# Fitting a minibinder to an HNH nuclease domain-containing protein

The surface this binder covers is formed by two helices and a neighbouring stretch of strands, with aromatic and aliphatic side chains lying among charged ones. It belongs to an HNH nuclease domain-containing protein from Streptomyces rubiginosohelvolus, and the sequence here may be just one domain of that protein.

Target sequence: MLFKDKILRFWEKVETSPDDCWVWTGAKYPGGYGCFWDGKKSVLSHRFYWEQINGVIPKGLELDHLCRNPACVNPQHIEAVTHRENVLRGRSPEIMRQHQLSKTHCLRGHPYDDENTHIRPANGERVCRACQALAKKRWRARQ

The starting minibinder, 65 residues long: NKRMLKKWRIIFRNLLEIFGRLGDTPEEIADDFIAFLVKQGADPKVLKEFIKTEMPKILEELKNQ

Structure prediction before any mutation:
Amino acid sequence: MLFKDKILRFWEKVETSPDDCWVWTGAKYPGGYGCFWDGKKSVLSHRFYWEQINGVIPKGLELDHLCRNPACVNPQHIEAVTHRENVLRGRSPEIMRQHQLSKTHCLRGHPYDDENTHIRPANGERVCRACQALAKKRWRARQ
Amino acid sequence: NKRMLKKWRIIFRNLLEIFGRLGDTPEEIADDFIAFLVKQGADPKVLKEFIKTEMPKILEELKNQ
Repeated sequence: MLFKDKILRFWEKVETSPDDCWVWTGAKYPGGYGCFWDGKKSVLSHRFYWEQINGVIPKGLELDHLCRNPACVNPQHIEAVTHRENVLRGRSPEIMRQHQLSKTHCLRGHPYDDENTHIRPANGERVCRACQALAKKRWRARQ
Repeated sequence: NKRMLKKWRIIFRNLLEIFGRLGDTPEEIADDFIAFLVKQGADPKVLKEFIKTEMPKILEELKNQ
């Protein structure tokens, strides 16, 4: 799952409120904390998003809701135990690498070059010819 | 609808922060968000208002930071 798709999918499960809480509307863990599938594992929704904004949380720390709403995912309503920023601030190198790759390559790693790219006239969508060929091969095998 | 536009403003600002740090231009981020809203079935009237009035205002705010 592309990082952009994760971020957009996260926002599909969020509703805003007048008190500036961002309330998670998806699955929840016991205790009312949001549960988010990051494409590999289930994680706390507020932790997932807090780390996108603030970077990696130090090992052994937990995030605390200042608003007292465990379903809130607004990072401005959330505090780390040790909030002084001695933590590593880098974004995950793999997330950055996959994000940049998605601009030039399909999910299976095929390049979107002139030979491999078809642009759909109706919506401008890039279509990977190699992936289309795999889909056609699967379709024929099922006939 | 005022609630939907408020939500879209919040989302767009957050996408600008996250993807701007990853090197995307504000224009790329705006286009991707518009495509997302279309895919989600956004009301065309509300979407046109957002594109015409809200997005340029937010992009101008970004320039003045």

All structures and effects on binding described here are computed, not measured.

The binder lays its first helix across this surface, with further contacts from its second. Each candidate is made from the best design so far, the current lead, and its edits carry forward only if it beats that lead.

## The target's first helix and its neighbours

If a candidate with binder edits I11E, L15Y and D32E were built, would it beat the starting design? Probably not; it is predicted to fall far short. In the starting design, I11 and L15 on the binder's first helix rest against target W11 and L8 respectively, while D32 on its second helix forms a salt bridge with target K4. The candidate has no reliable bound arrangement. Placing a charge against tryptophan is a plausible cause, but the edits cannot be judged separately.

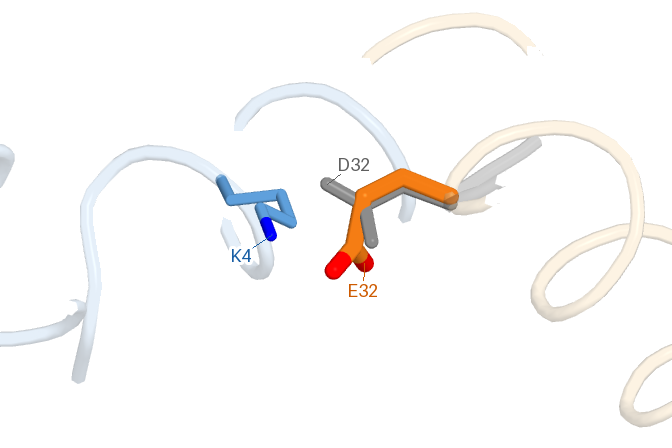
D32E beside target K4, overlaid on the earlier pose, with the old side chain gray, the new one orange and the target's residues blue. Throughout, dashed lines are the polar contacts of just the one model drawn; the description keeps to bonds found in a majority of the models.

What does L22Q do to binding? It is predicted to impair it. Binder L22, late in the first helix, lies against the ring of target F3, which glutamine only grazes. A polar amide is probably a poorer partner for that ring than a hydrocarbon side chain.

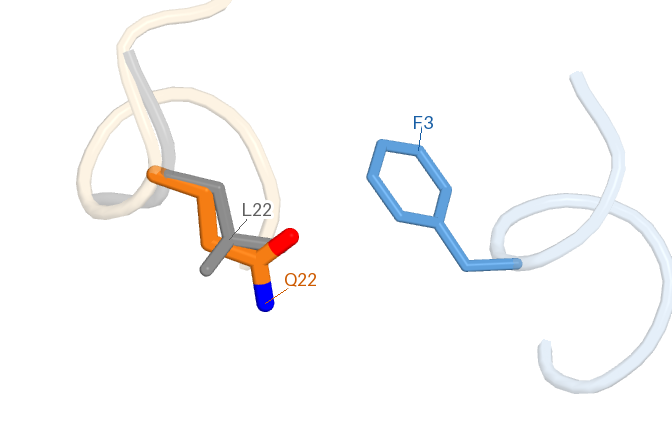
L22Q near target F3, with the old binder overlaid on the new pose.

Should I18L count as a gain in binding? Yes, a gain is predicted, and this candidate becomes the current lead. Isoleucine at this first-helix position touches target F3, Y49 and I53. Leucine keeps Y49 and I53, gives up F3 and reaches target I7 and Q52. The binder shifts, and its N14 and D32 lose their packing against target Y49 and K4 respectively. Leucine is the same size as isoleucine but branches farther from the backbone, which may suit the space between the target's helices.

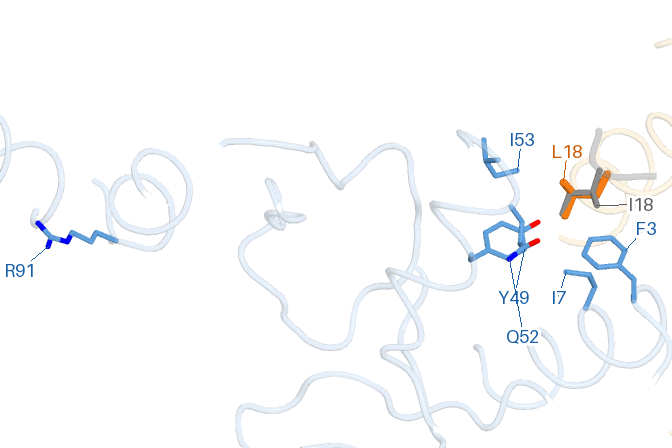
I18L among target F3, I7, Y49, Q52 and I53.

## The turn and the binder's second helix

Would a candidate combining L22F, D24Y and Q40L outdo the current lead? Probably not; its computed binding is far worse. The binder moves, and its position 22 leaves target F3 to brush target A135. In the binder's loop, D24 trades a salt bridge with target K4 for tyrosine packing on target L2. On the second helix, Q40 hydrogen-bonds to target E12, whereas leucine finds no lasting partner. Binder N14 also loses its hydrogen bond to target Y49. The lost polar pairings may matter, though no single edit can be blamed.

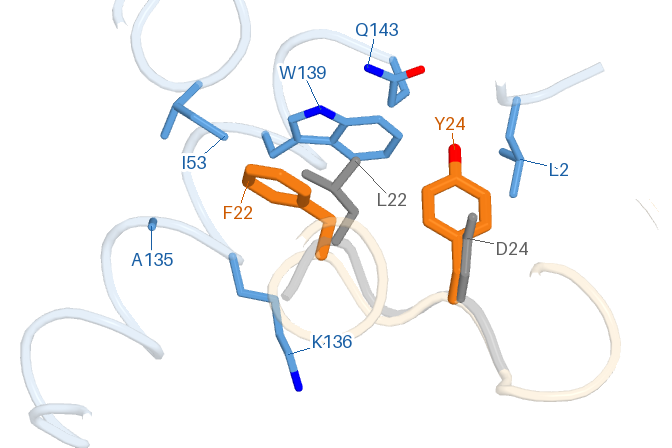
L22F and D24Y with target L2, I53, A135 and W139, the old binder overlaid on the new pose.

How does binding respond to R21Y, F36Y and Q40A together? The prediction is a large loss. Binder R21, on the first helix, donates a hydrogen bond to the backbone of target Q52; tyrosine instead leans on target K136 and W139 in a shifted pose. Position 36 on the binder's second helix stays against target L8 and E12, but alanine at 40 loses hold of E12. The hydrogen bond from binder N14 to target Y49 goes too. The new packing apparently cannot make up for these losses.

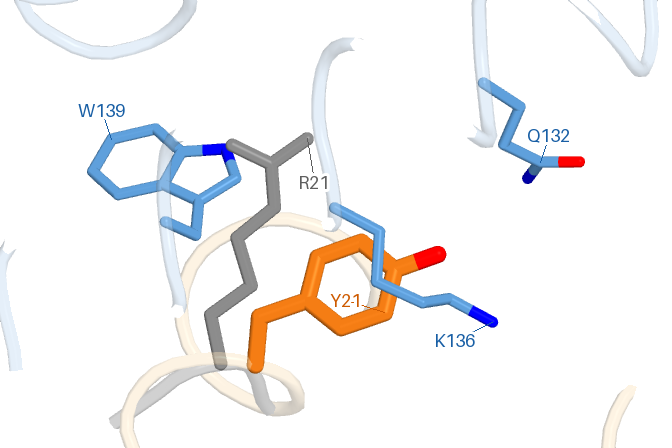
R21Y with target Q132, K136 and W139, the old binder overlaid on the new pose.

## Around target Y49 and F3

Is L18Q a gain-of-binding edit? No, it is expected to weaken binding severely. Binder L18 nestles among target I7, Y49, Q52 and I53, and with glutamine there the binder cannot be placed with confidence. Burying an amide in these mostly nonpolar surroundings probably costs hydrogen bonds to water that the target does not replace.

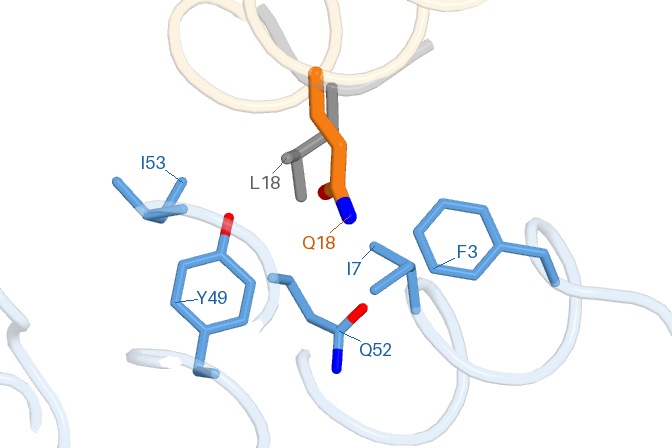
L18Q on the earlier pose, among target F3, I7, Y49, Q52 and I53.

Suppose N14I were made: would it bind better than the current lead? Probably not; it falls far behind in the prediction. Binder N14, midway along the first helix, touches target W11 and W22 and hydrogen-bonds to target Y49. The isoleucine candidate yields no dependable complex. Isoleucine cannot make that hydrogen bond, and its branching near the backbone may also fit poorly, so aromatic neighbours do not automatically call for a hydrophobic residue.

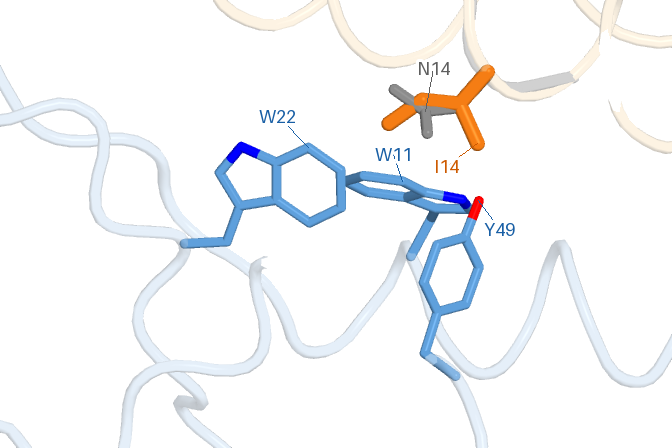
N14I on the earlier pose, beside target W11, W22 and Y49.

What is the effect of R21Y alone? Modelled binding is greatly impaired. Arginine's hydrogen bond to the backbone of target Q52 disappears, and tyrosine makes no consistent contact. As the pose shifts, binder D32 gains packing on target K4, but binder I10 parts from target W11 and binder N14 loses its hydrogen bond to target Y49. This edit is damaging even without its earlier companions, perhaps because arginine helps hold the whole helix in position.

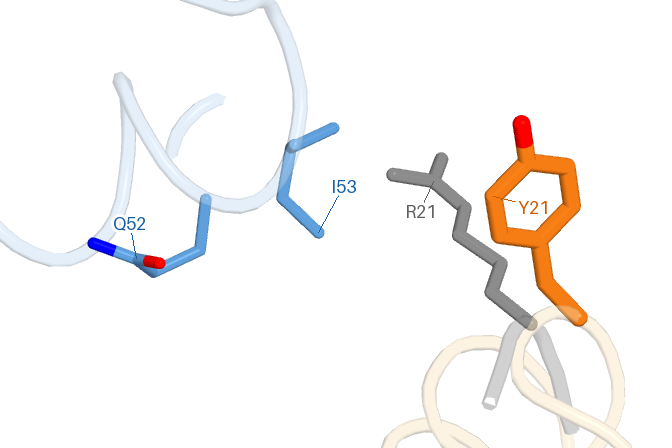
R21Y beside target Q52 and I53.

Does L22I qualify as a gain? Yes, predicted binding improves, and the current lead now carries I18L and L22I. Leucine at binder position 22 contacts target F3; after a shift in pose, isoleucine contacts both F3 and target K4. The edit keeps the nonpolar character that glutamine lacks, and its different shape may let it use the hydrocarbon stem of the lysine.

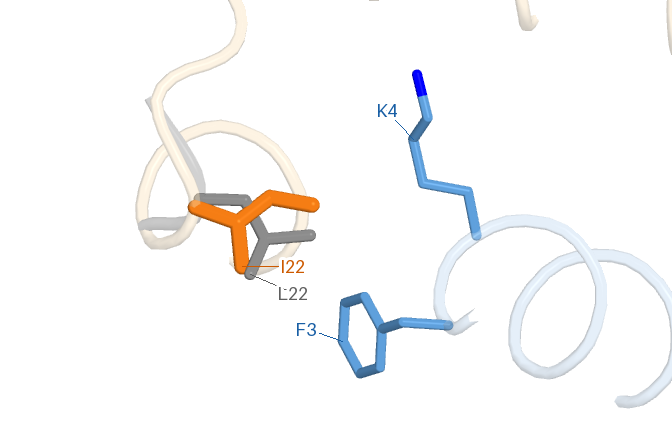
L22I with target F3 and K4, the old binder overlaid on the new pose.

## From target E15 to L8

Would K6N, K7I and Q40M together overtake the current lead? Probably not; binding is expected to be much weaker. Early in the binder's first helix, K6 only skims target S17 and D20. Its neighbour K7 does more, forming a salt bridge with target E15, hydrogen-bonding to the backbone of target V14 and touching target T16. Binder Q40 hydrogen-bonds to target E12. The candidate has no trustworthy pose, plausibly because isoleucine and methionine cannot replace those polar links, though the individual effects are unknown.

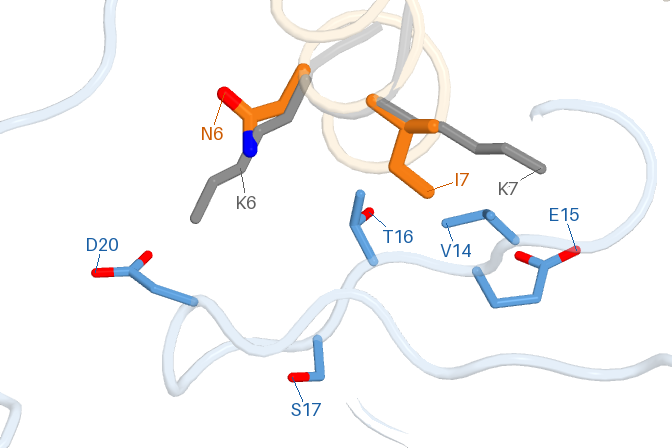
K7I and K6N on the earlier pose, with target V14, E15, T16, S17 and D20.

How does I11T affect binding? It brings a steep predicted drop. Binder I11 sits against the indole ring of target W11, and the threonine candidate finds no convincing placement. Threonine branches like isoleucine but is smaller and carries a hydroxyl, which suggests that this contact depends on nonpolar bulk.

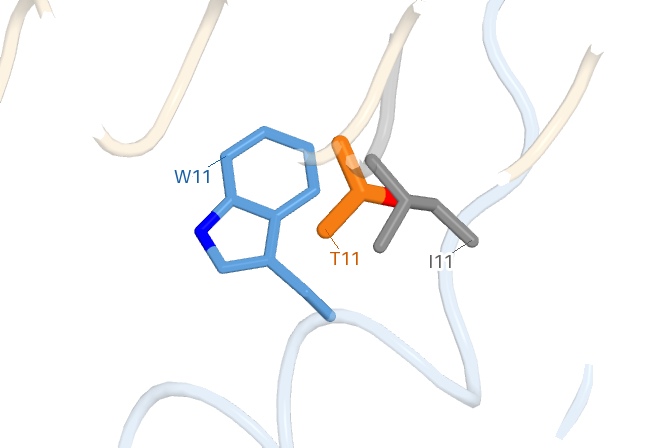
I11T beside target W11.

Can L15K be called a gain in binding? No, the computed loss is large. Binder L15 meets target L8, leucine against leucine, and with lysine the bound geometry becomes uncertain. The likely difficulty is that a charged group must shed water to enter a hydrophobic contact.

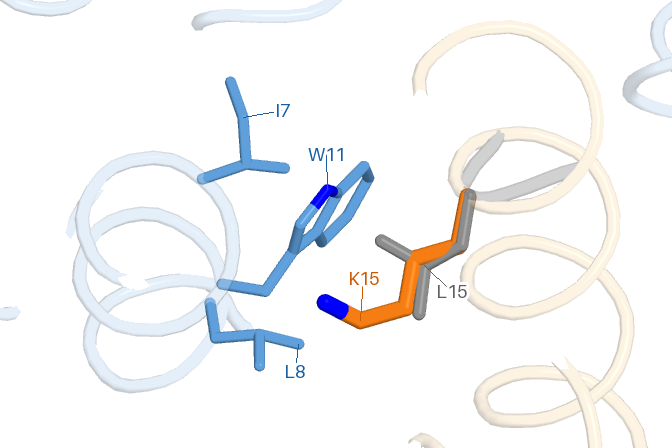
L15K on the earlier pose, near target I7, L8 and W11.

If R13F, L15Y and L18Q were combined, would the candidate beat the current lead? Probably not; it is predicted to trail by a wide margin. In the lead, binder R13 lightly touches target loop residues A122 and N123, binder L15 covers target L8, and binder L18 sits among target I7, Y49, Q52 and I53. No reliable complex emerges after the edits. Since L18Q is severely harmful alone, this result says little about the other two.

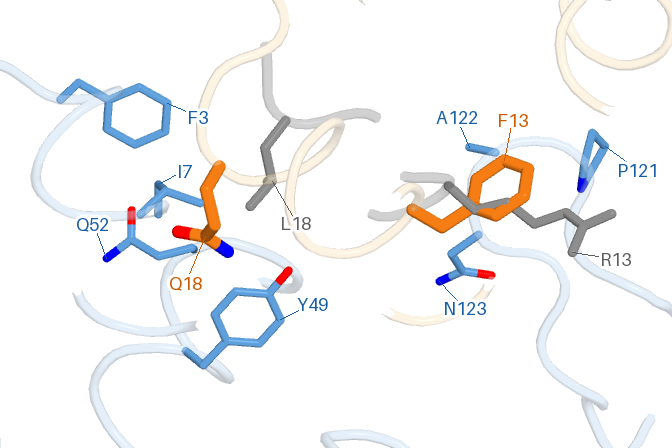
L18Q and R13F on the earlier pose, with target I7, Y49, Q52, A122 and N123.

## The target's tryptophans, W11 and W22

What happens to binding with I10V? It is predicted to weaken. I10, on the binder's first helix, lies against target W11, T16 and W22, and valine keeps the same partners, so the contacts alone do not explain the result. With one carbon fewer, valine may fill the space less snugly.

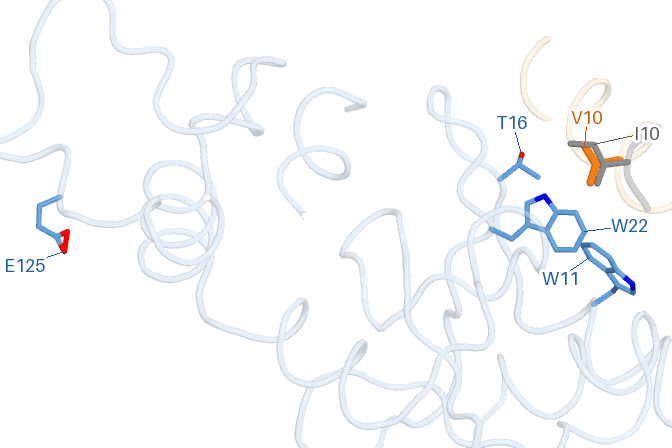
I10V with target W11, T16 and W22.

Is I10Y a gain-of-binding edit? No, modelled binding falls sharply. Tyrosine stays against target T16 and W22 and adds hydrogen bonds to target D20, W22 and E125, but the binder shifts and this position loses target W11. New hydrogen bonds need not be a net benefit, since the same groups could otherwise bond to water. Together with valine, this suggests that the site prefers isoleucine's size and shape.

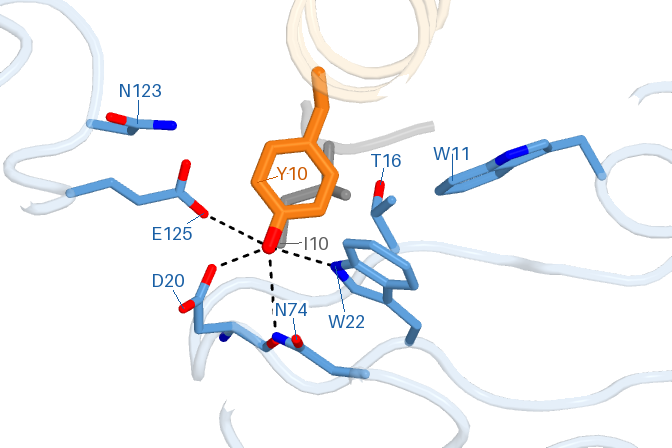
I10Y among target W11, T16, D20, W22 and E125.

Would a candidate carrying I10W, N14F and F19M bind better than the current lead? Probably not; the prediction puts it far below. In the lead, binder I10 and N14 both touch target W11 and W22, N14 hydrogen-bonds to target Y49, and binder F19 rests on target F3, K4 and I7. The candidate cannot be positioned with any certainty. Large rings one helical turn apart may crowd the tryptophans, although removing the amide at 14 or the ring at 19 could also contribute.

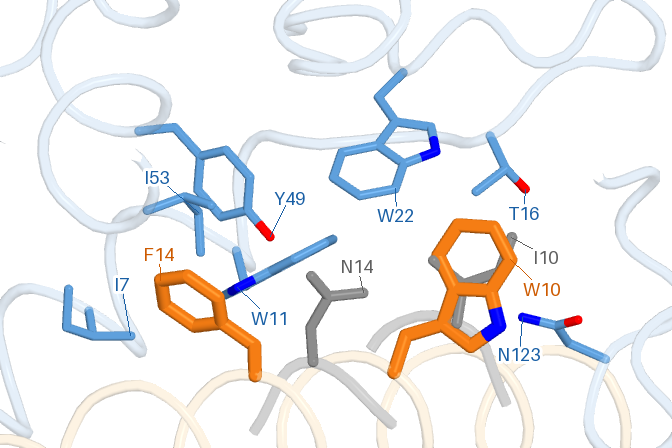
I10W and N14F with target W11, T16, W22 and Y49.

How do R3A, N14Q and D32V together change binding? They are predicted to improve it, and all three carry forward. Near the binder's N terminus, R3 has no stable partner, while alanine just grazes target T16. Glutamine at binder position 14 keeps the contacts with target W11 and W22 and the hydrogen bond to target Y49, and adds packing against Y49. Valine at binder position 32 gives up the salt bridge with target K4 and only brushes target L8. The longer amide is an appealing explanation, but no candidate tests it alone.

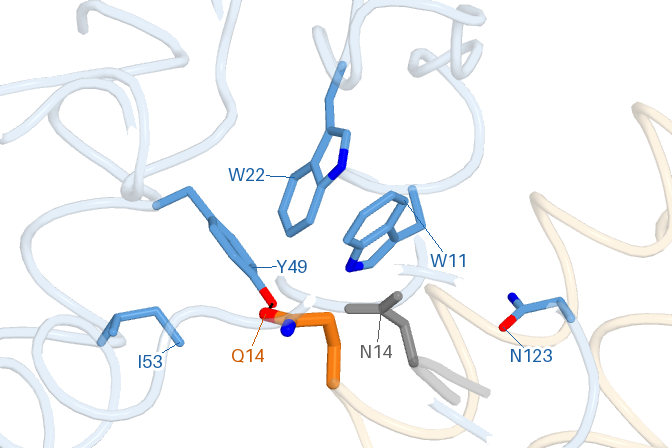
N14Q with target W11, W22 and Y49.

## The whole interface

The best design overall carries R3A, N14Q, I18L, L22I and D32V. It is predicted to bind far better than the starting design, and its interface is modelled with confidence.

Final sequence: NKAMLKKWRIIFRQLLELFGRIGDTPEEIADVFIAFLVKQGADPKVLKEFIKTEMPKILEELKNQ

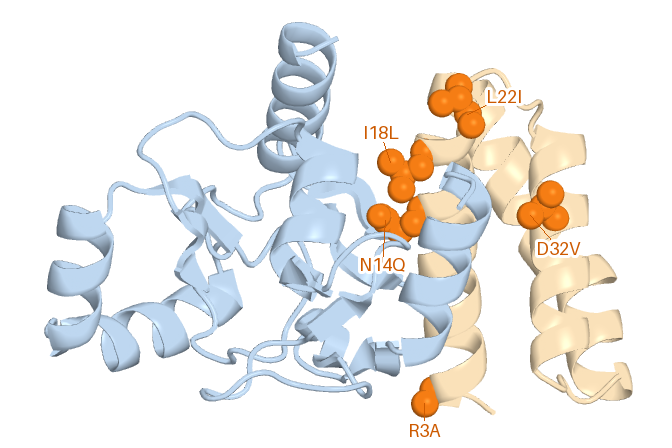
The final complex, with the target pale blue, the binder pale orange and the side chains that differ from the start shown as orange spheres.

The predictions favor a binder whose first helix presents a closely fitted nonpolar face. That means isoleucines at 10 and 11 against target W11, leucine at 15 against target L8, leucine at 18 between the target's helices, and isoleucine at 22 against target F3 and K4. Binder F19 and F36 extend this packing, though neither is edited alone. Within that face, binder position 14 appears to need an amide that can hydrogen-bond to target Y49.

Around the edge, the favored design keeps binder R21 bonded to the backbone of target Q52 and I53. It also pairs binder K6, K7, D24 and Q40 with target D20, E15, K4 and E12 respectively, although the evidence for these comes only from combined edits. A salt bridge from binder position 32 appears dispensable.

The predictions argue against polar or charged side chains at binder positions 11, 15, 18 and 22, a purely hydrophobic one at 14, tyrosine at 21, and either a smaller side chain or an aromatic ring at 10. They favor modest changes of shape that preserve the chemistry of the central contacts.